# Side-chain replacements in a minibinder against DinB

The target is the damage-inducible protein DinB from the FCB group.

Target sequence: MKPYLIDFFNYNDWAFRKLLVPVMELPEPDEAVKLFSHLITSHHKWYNRVTNEIDDKSLNWFGPEFQLDQLESAWKECLNKWVALLNRIPESDLDNEIVFKRPSDGKGMVVRLRDIILQLNYHSIHHRAQISWIIRQQGITPPPTDYIFSVLKEK

Starting binder sequence: VDYYIDRLRKGRYTPIDFEYILEDIFNAAKKEGMTKAELLRRLAGLRDAISPEEFRILMRAADRAL

In silico complex, binder last:
Amino acid sequence: MKPYLIDFFNYNDWAFRKLLVPVMELPEPDEAVKLFSHLITSHHKWYNRVTNEIDDKSLNWFGPEFQLDQLESAWKECLNKWVALLNRIPESDLDNEIVFKRPSDGKGMVVRLRDIILQLNYHSIHHRAQISWIIRQQGITPPPTDYIFSVLKEK
Amino acid sequence: VDYYIDRLRKGRYTPIDFEYILEDIFNAAKKEGMTKAELLRRLAGLRDAISPEEFRILMRAADRAL
């Protein structure tokens, strides 16, 4: 399962970077920048939960944490941490359970590491669709980010 | 706080993101030194902007958090 999850992170990296290009040309980039920032901080905060590192409480899940010119480097940093984690852990660690408190009611929740990684990557697709919509609404055709385009090869 | 209230009004979040926005709201309210009464008053304005279930969860969570 590890190779599949690494490939999923690679797809999400490719798609993130493709959408970032036209965002630099938008008349009103702020909302797209906030959604990209949310993706980065979500990856960072889940990484800290999984690795038991101290959560940086100055980072908010939906805060305006990054400027447009910081997005690429911040994304690369958090992605490299996740890929490095997958490379160093055994396959069996993907079934390790992570415990956290649900903000709405404080209840203890449990989820497997493999499912956290799936959630991060599926959730990224959702927000990238919103970013593509923002790009189109401002008069630019968004680049295609369908998974198949990240793996197609010329015959 | 007002920043995250605007995020909820925009509606570009998933059900799991709603949980994340709640965490951000409560942290911001604590950082700003906001009283429970003031927080509940500001959040009450969301009654018609989010679903009835989300509003109930939000108001209960805010009452509990501060």
């Amino acid at each position: 399962m590890k190779p599949y999850l690494i490939d999923f992170f690679n797809y999400n990296d490719w798609a993130f970077r493709k959408l970032l290009v036209p965002v630099m040309e938008l008349p009103e980039p702020d909302e797209a920048v906030k959604l990209f920032s949310h993706l980065i901080t979500s990856h960072h905060k889940w990484y800290n939960r999984v690795t038991n590192e101290i959560d940086d409480k100055s980072l908010n899940w939906f805060g305006p944490e990054f400027q447009l010119d910081q997005l690429e480097s911040a994304w690369k940093e958090c992605l490299n941490k996740w890929v490095a984690l997958l490379n160093r852990i055994p396959e069996s660690d993907l079934d390790n359970e992570i415990v956290f408190k649900r903000p709405s009611d404080g209840k203890g929740m449990v989820v497997r590491l493999r499912d956290i990684i799936l959630q991060l990557n599926y959730h990224s697709i959702h927000h990238r669709a919103q970013i593509s919509w923002i790009i189109r609404q401002q008069g630019i055709t968004p680049p295609p980010t369908d998974y198949i385009f990240s793996v197609l090869k010329e015959k | 706080v007002d920043y995250y209230i605007d995020r909820l009004r925009k509606g570009r979040y998933t059900p799991i993101d709603f949980e994340y926005i709640l965490e951000d709201i409560f942290n911001a309210a604590k950082k700003e030194g906001m009283t429970k009464a003031e927080l509940l008053r500001r959040l009450a304005g969301l009654r018609d902007a989010i679903s009835p279930e989300e509003f109930r969860i939000l108001m209960r969570a805010a009452d509990r958090a501060l």

Every structure and outcome here reflects how a computational model sees the interface, and none is a laboratory measurement.

## Around the target's Pro103 and Ser104

Phe26→Ile, in the binder's second helix, leaves the modelled interaction about as strong as before. The phenylalanine only grazes target Pro103, and isoleucine finds no steady partner, so there is probably little to lose here. The starting design stays in place.

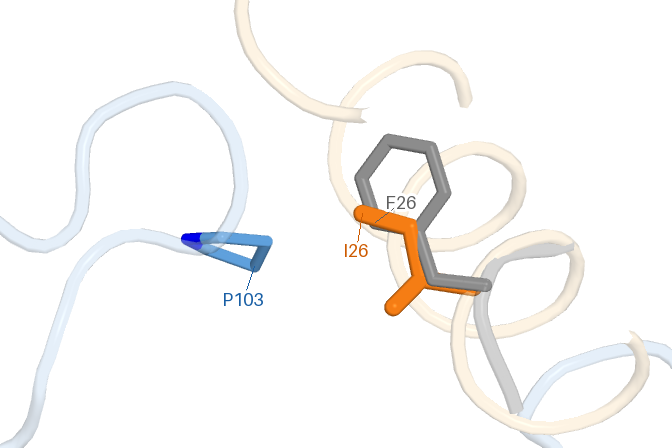
Phe26→Ile beside target Pro103, with the old side chain in gray, the new one in orange and the target in blue. Each close-up shows one of several predicted models, with close polar atoms joined by dashes; a bond that most other predictions lack is treated as absent in the text.

With Arg64→Tyr in the binder's fourth helix, the mutant matches the starting design in silico. Arginine donates a hydrogen bond to the backbone of target Ser104, whereas tyrosine makes no lasting contact. That bond appears dispensable in this setting, but the replacement brings no advantage and is not kept.

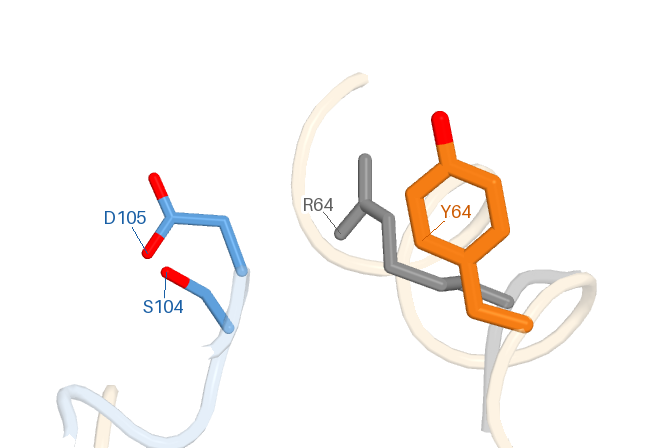
Arg64→Tyr near target Ser104 and Asp105.

## The target's Asn60–Phe62 loop and neighbouring helices

Thr14→Val/Asp24→Glu weakens the modelled interaction and is dropped. In the loop after the binder's first helix, Thr14 rests against target His123 and His126, while valine meets His126 and His127. In the second helix, Asp24 hydrogen-bonds to the backbone of target Trp61 and Phe62, and the longer glutamate holds only Trp61. The extra reach may misplace the carboxylate, although either replacement could be responsible.

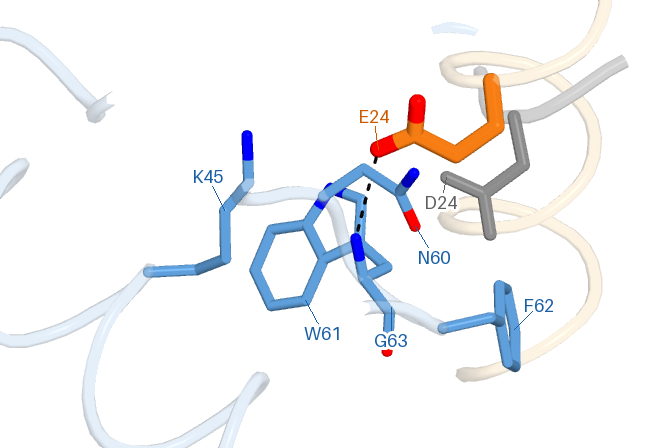
Asp24→Glu with target Lys45, Asn60, Trp61, Phe62 and Gly63.

The mutant Arg12→Tyr/Ile21→Leu outperforms the starting design in silico. In the binder's loop, Arg12 lies against target Glu31 and Gln130 and forms a salt bridge with the former. Tyrosine gives up the bridge, keeps both neighbours and adds target Leu35 and Ile134. In the second helix, leucine touches target Phe62 as isoleucine did. An aromatic ring covering a hydrophobic patch is a plausible source of the gain, but leucine's shape may contribute too. Both replacements are carried forward in the best design so far.

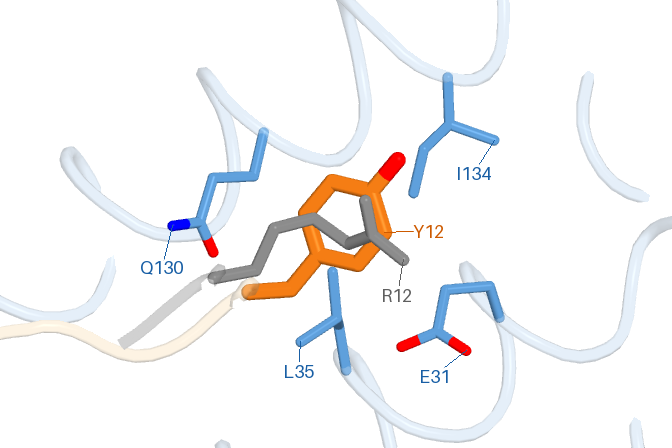
Arg12→Tyr among target Glu31, Leu35, Gln130 and Ile134.

Under Tyr12→Lys/Asp24→Gln, the modelled interaction gets much weaker. Lysine merely skims the target surface around Glu31, Leu35 and Gln130, where the ring was seated. Glutamine removes the charge at binder position 24 and loses the hydrogen bond to the backbone of target Phe62. Disturbing two separate sites may account for the size of the drop, and neither replacement is kept.

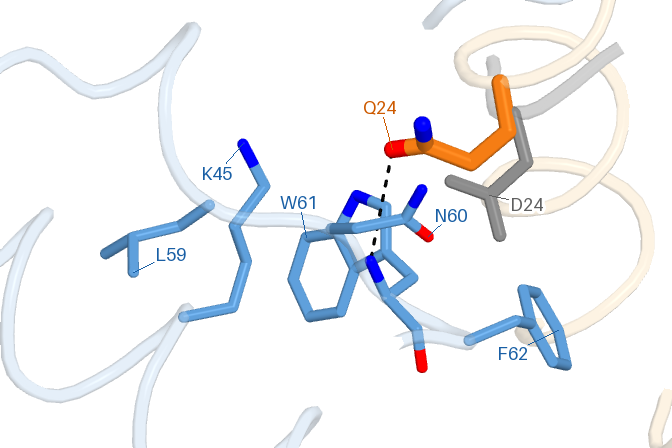
Asp24→Gln with target Lys45, Leu59, Asn60, Trp61 and Phe62.

Tyr4→Leu/Leu21→Ala underperforms the best design so far in silico. Tyr4, in the binder's first helix, hydrogen-bonds to target Asn60 and leans on both Asn60 and Phe62. Leucine has no polar group on its side chain and retains only Phe62. Binder Ala21 still reaches that same ring but has less surface to offer it. Both changes plausibly loosen the hold on this target loop, and the pair is discarded.

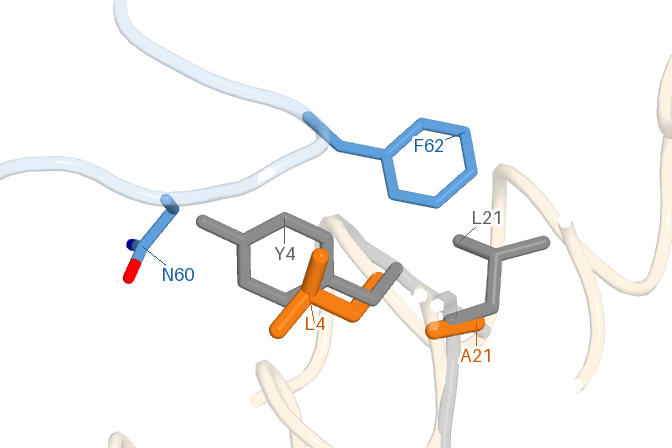
Tyr4→Leu/Leu21→Ala beside target Asn60 and Phe62.

Glu19→Asp/Tyr20→Asn, in the binder's second helix, makes no appreciable difference in silico. Aspartate stays against target Arg102, Pro103 and Ser104 and still hydrogen-bonds to the serine's side chain, though no longer to its backbone. Asparagine remains against target Trp61 but lacks tyrosine's hydrogen bond to Trp46. The lost bonds may be minor, or may be offset by gains such as a salt bridge from binder Lys10 to target Glu31. The pair is not adopted.

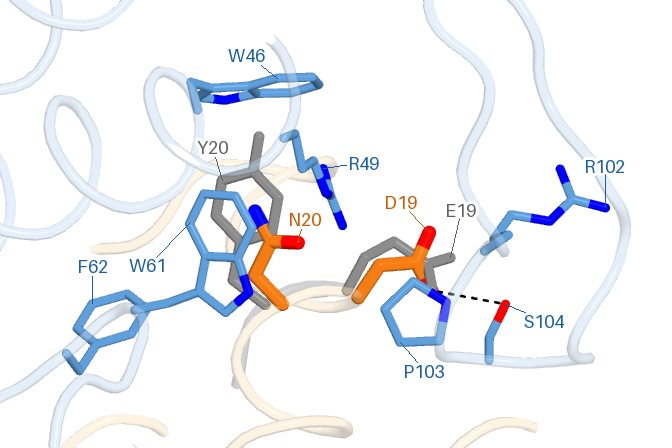
Glu19→Asp/Tyr20→Asn with target Trp46, Trp61, Arg102, Pro103 and Ser104.

The modelled interaction gets weaker with Tyr12→Gly/Glu19→Asp, which is set aside. Glycine makes a backbone hydrogen bond to target Gln130 but has no side chain to cover Leu35 and Ile134. Binder Asp19 now touches only target Pro103, and binder Asp17 loses its hydrogen bond to target His38. Since Asp19 is tolerated alongside Asn20, the missing ring is the likelier cause, though this pair does not isolate it.

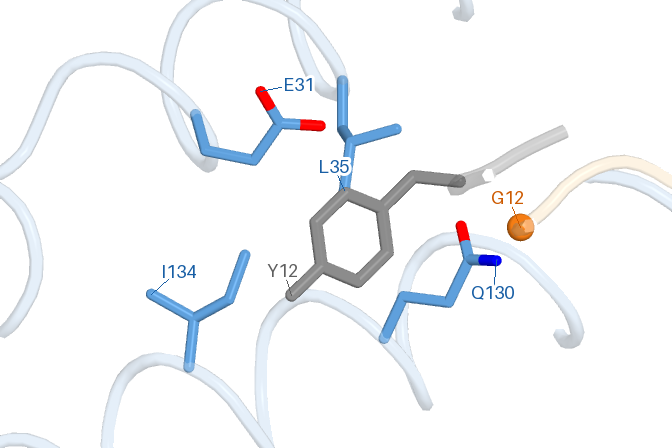
Tyr12→Gly facing target Glu31, Leu35, Gln130 and Ile134.

On its own, Asp24→Ile underperforms in silico. Isoleucine lies against target Asn60, Trp61 and Phe62, but a hydrocarbon side chain cannot accept hydrogen bonds from their backbone. Nearby, binder Glu23 lets go of target Trp61, and binder Tyr20 switches its hydrogen bond from target Trp46 to Arg49. Nonpolar contact seems a poor substitute for a carboxylate facing backbone amides, so Asp24 stays.

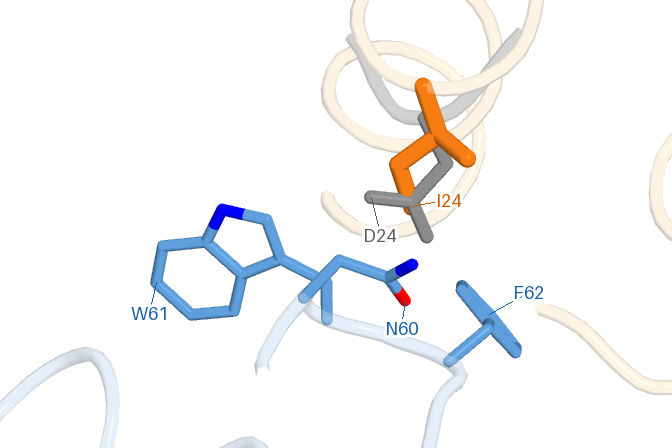
Asp24→Ile against target Asn60, Trp61 and Phe62.

Tyr4→Leu/Ile57→Thr gives a weaker modelled interaction and is not retained. Leucine loses tyrosine's hold on target Asn60 and only brushes Phe62. In the binder's fourth helix, threonine settles against target Ser104, which isoleucine scarcely reached. Both mutants containing Leu4 fall behind, which suggests that the tyrosine matters, although each also carries another replacement.

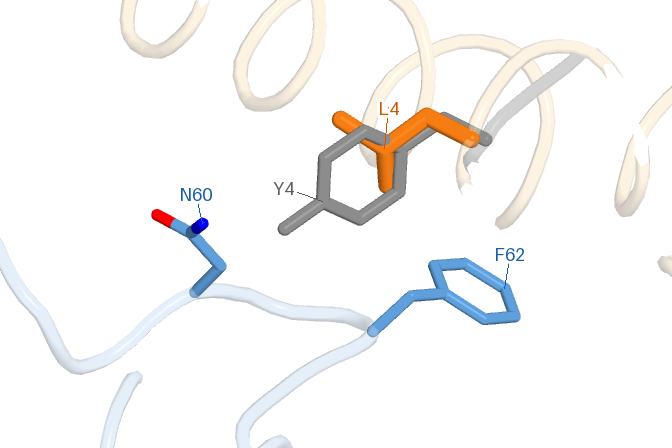
Tyr4→Leu next to target Asn60 and Phe62.

## The target's Glu31 patch and histidine cluster

Tyr3→Gly/Arg7→Gly underperforms by a wide margin in silico. Binder Tyr3 has only glancing contacts in the best design so far, but Arg7 forms a salt bridge with target Glu31 and lies along Lys34 despite their like charges. Neither glycine holds a steady contact, and binder Tyr12 slips off target Leu35. A new bridge from binder Lys10 to target Glu31 evidently does not compensate. Because glycine makes a backbone flexible, the pair may also destabilize the first helix. Both original residues remain.

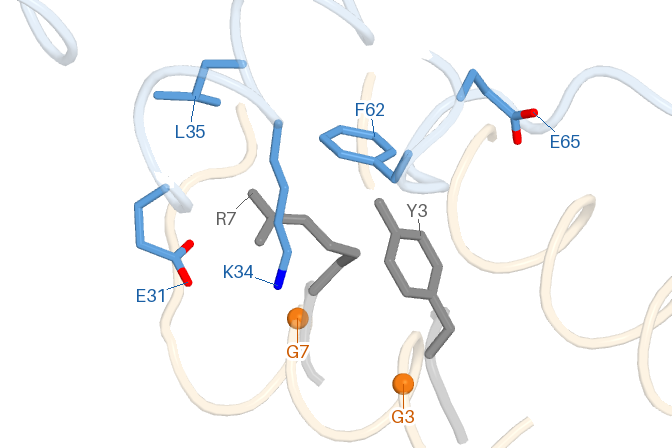
Tyr3→Gly/Arg7→Gly with target Glu31, Lys34, Leu35, Phe62 and Glu65.

Lengthening two acids in the binder's second helix, Asp17→Glu/Asp24→Glu, makes the modelled interaction weaker. Their own contacts do not explain this: Glu17 keeps the hydrogen bonds to target His38, His123 and His127, and Glu24 here keeps those to the backbone of target Trp61 and Phe62. However, binder Tyr20 and Glu23 lose their hydrogen bonds to target Trp46 and Trp61, respectively, and binder Leu22 leaves target Ser104. The longer side chains may preserve their bonds by displacing the helix. The aspartates are retained.

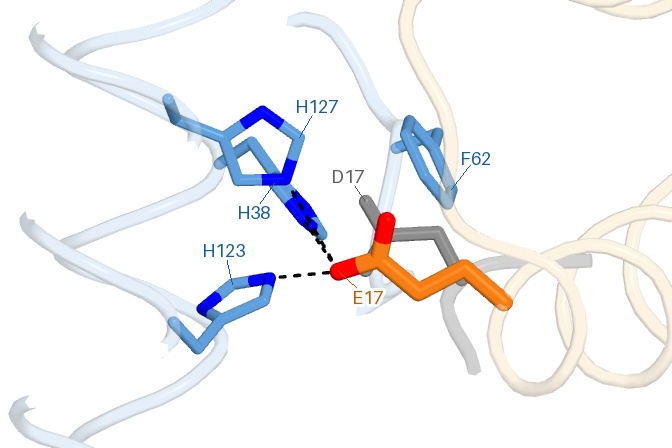
Asp17→Glu among target His38, Phe62, His123 and His127.

The single replacement Tyr12→Glu underperforms in silico and is dropped. The ring's packing against target Glu31, Leu35, Gln130 and Ile134 disappears, and a negative charge now sits close to that of Glu31. Repulsion probably adds to the cost, but what glutamate shares with lysine and glycine here is a failure to cover the hydrophobic patch.

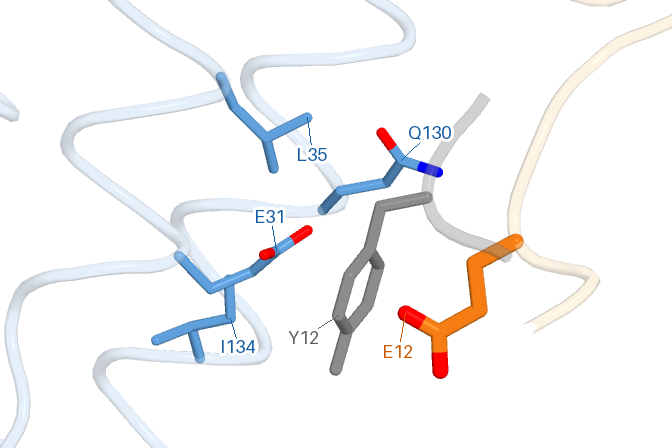
Tyr12→Glu near target Glu31, Leu35, Gln130 and Ile134.

## Around the target's Trp46 and Trp61

With Tyr20→Lys/Ala61→Gln, the modelled interaction gets weaker. Lysine keeps contact with target Trp61 but loses the hydrogen bond to Trp46. In the binder's fourth helix, glutamine stays against target Ser104 and adds a bond to its backbone. The Asn20 mutant loses the same Trp46 bond without penalty, so that loss is an incomplete explanation. A positive charge near target Arg49 may be unfavorable, though a cost from glutamine cannot be excluded. Neither replacement goes forward.

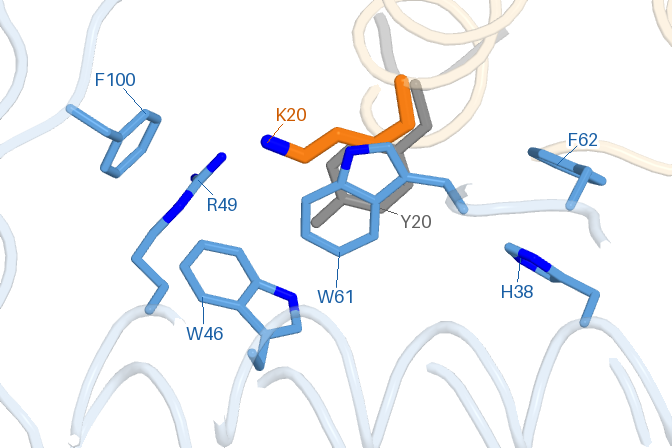
Tyr20→Lys with target His38, Trp46, Arg49, Trp61, Phe62 and Phe100.

Asp17→Tyr/Arg64→Leu underperforms the best design so far in silico and is discarded. Tyrosine spreads over target His38, Ser42, Trp61, Phe62 and His123 and hydrogen-bonds to Trp46, but it forfeits all of aspartate's bonds to the histidines. Binder Tyr20 loses its own bond to target Trp46, and binder Leu64 has no stable partner. As Arg64 was expendable in the starting design, the lost histidine network is the more likely cause.

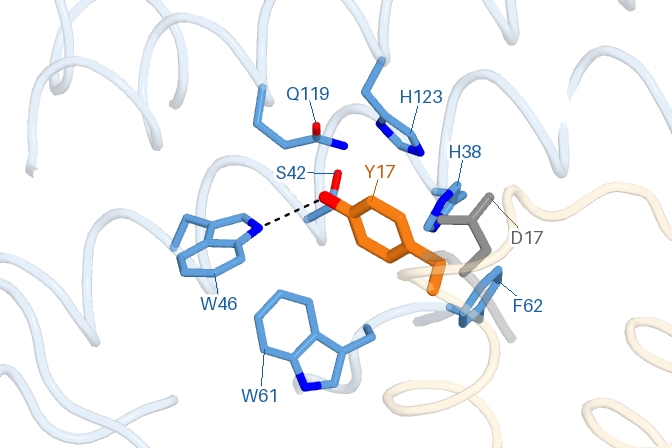
Asp17→Tyr amid target His38, Ser42, Trp46, Trp61, Phe62 and His123.

Tyr20→His makes the modelled interaction much stronger. The smaller ring stays against target Trp61 and packs directly against Trp46, where tyrosine made a hydrogen bond. Binder Arg7 also regains contact with target Phe62. The contact changes are modest for so large a gain, but a compact aromatic ring may fit the tryptophans especially well, since tyrosine, asparagine and lysine each pack against only Trp61 of the pair. His20 joins Tyr12 and Leu21 in the best design so far.

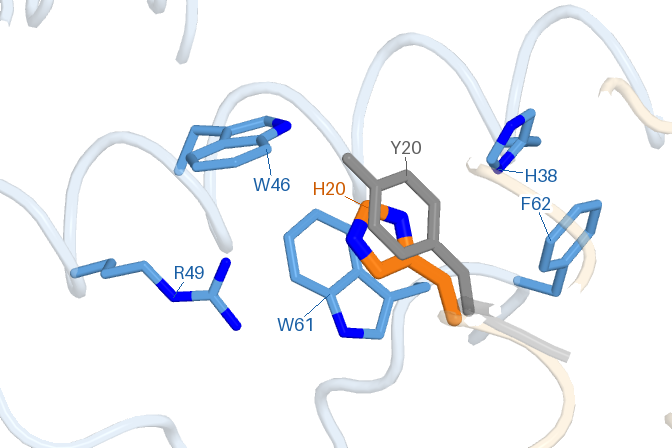
Tyr20→His with target His38, Trp46, Arg49, Trp61 and Phe62.

## The target's Phe62 and the Ser104 loop

Against the design carrying His20, Leu21→Ile/Arg64→Tyr underperforms in silico. Isoleucine still touches target Phe62. Tyrosine gives up arginine's hydrogen bond to the backbone of target Ser104 and its contact with Asp105, and binder Glu19 no longer packs against that serine. The visible losses cluster at this target loop, yet Tyr64 alone was neutral earlier, so position 21 may be responsible. The pair is not kept.

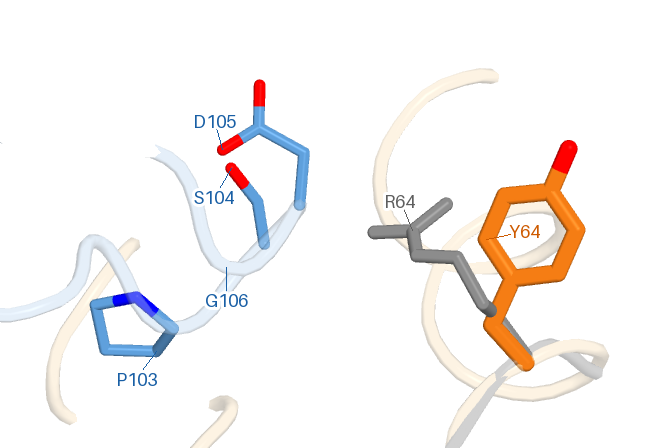
Arg64→Tyr alongside target Pro103, Ser104, Asp105 and Gly106.

A far weaker modelled interaction follows from Leu21→Asp/Arg64→Val. Aspartate remains against target Phe62, where shielding a charge from water beside a nonpolar ring is probably costly. Valine makes no steady contact with the target, and binder Arg7 loses its salt bridge to target Glu31. The charge at position 21 is a plausible main cause, but its share cannot be separated out, and both replacements are dropped.

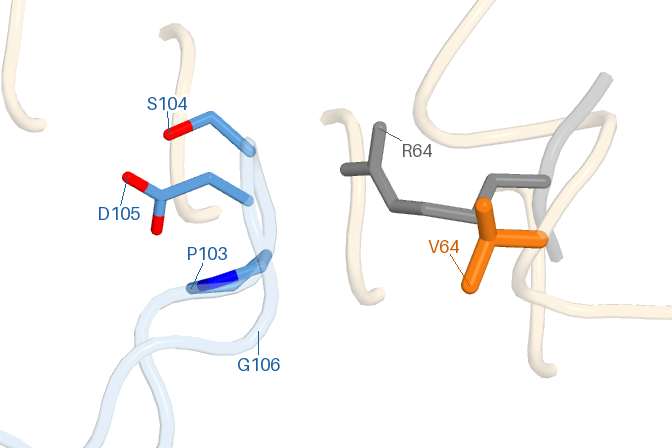
Arg64→Val alongside target Pro103, Ser104, Asp105 and Gly106.

Leu21→Ile alone, a return to the starting residue, underperforms in silico. Both isomers touch target Phe62, and the only contact lost is between binder Arg7 and that ring. Shape may be the difference, as isoleucine branches closer to the backbone and suits a helix less well. The result suggests that isoleucine could explain the decline when paired with Tyr64, and that leucine may have shared in the earlier gain with Tyr12. Leu21 stays.

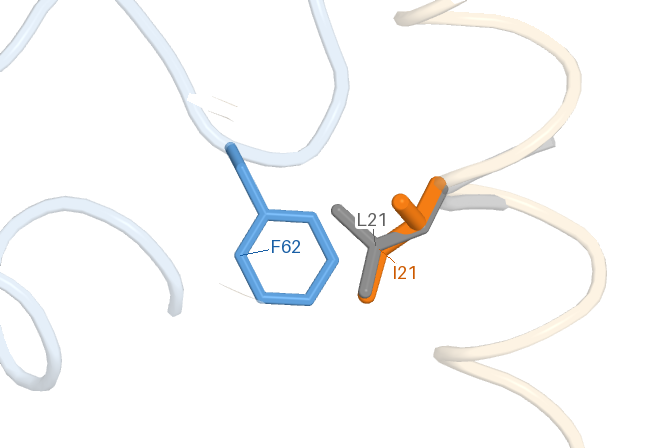
Leu21→Ile against target Phe62.

## The whole interface

The best design overall carries Arg12→Tyr/Tyr20→His/Ile21→Leu. It far outperforms the starting design in silico, and its interface is predicted with confidence.

Final binder sequence: VDYYIDRLRKGYYTPIDFEHLLEDIFNAAKKEGMTKAELLRRLAGLRDAISPEEFRILMRAADRAL

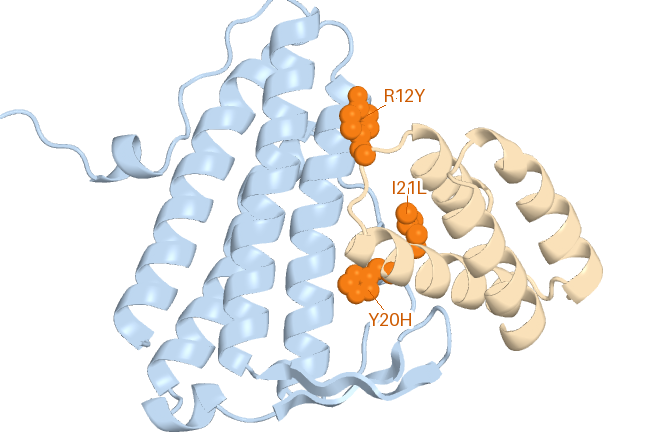
The final complex, with the target in pale blue, the binder in pale orange and the side chains that differ from the start as orange spheres.

The predictions favor a binder that matches this target's nonpolar surfaces with side chains of a particular shape. The clearest cases are a compact histidine ring at position 20, against target Trp46 and Trp61, a tyrosine at 12 over target Leu35 and Ile134, and a leucine at 21 against target Phe62. They also favor short acidic side chains as polar anchors, with binder Asp17 bonded to target His38, His123 and His127, and binder Asp24 to the backbone of target Trp61 and Phe62. In the first helix, Tyr4 beside target Asn60 and Arg7 paired with target Glu31 appear worth keeping, though the evidence for these and for Asp17 comes only from paired replacements.

Binder positions 26 and 64 look more permissive, at least in the starting design. Elsewhere, the predictions favor avoiding charged residues at 12 and 21, lysine at 20, and isoleucine or alanine at 21. They also weigh against glycine in the first helix or at 12, and against longer or hydrophobic substitutes for the two anchoring aspartates.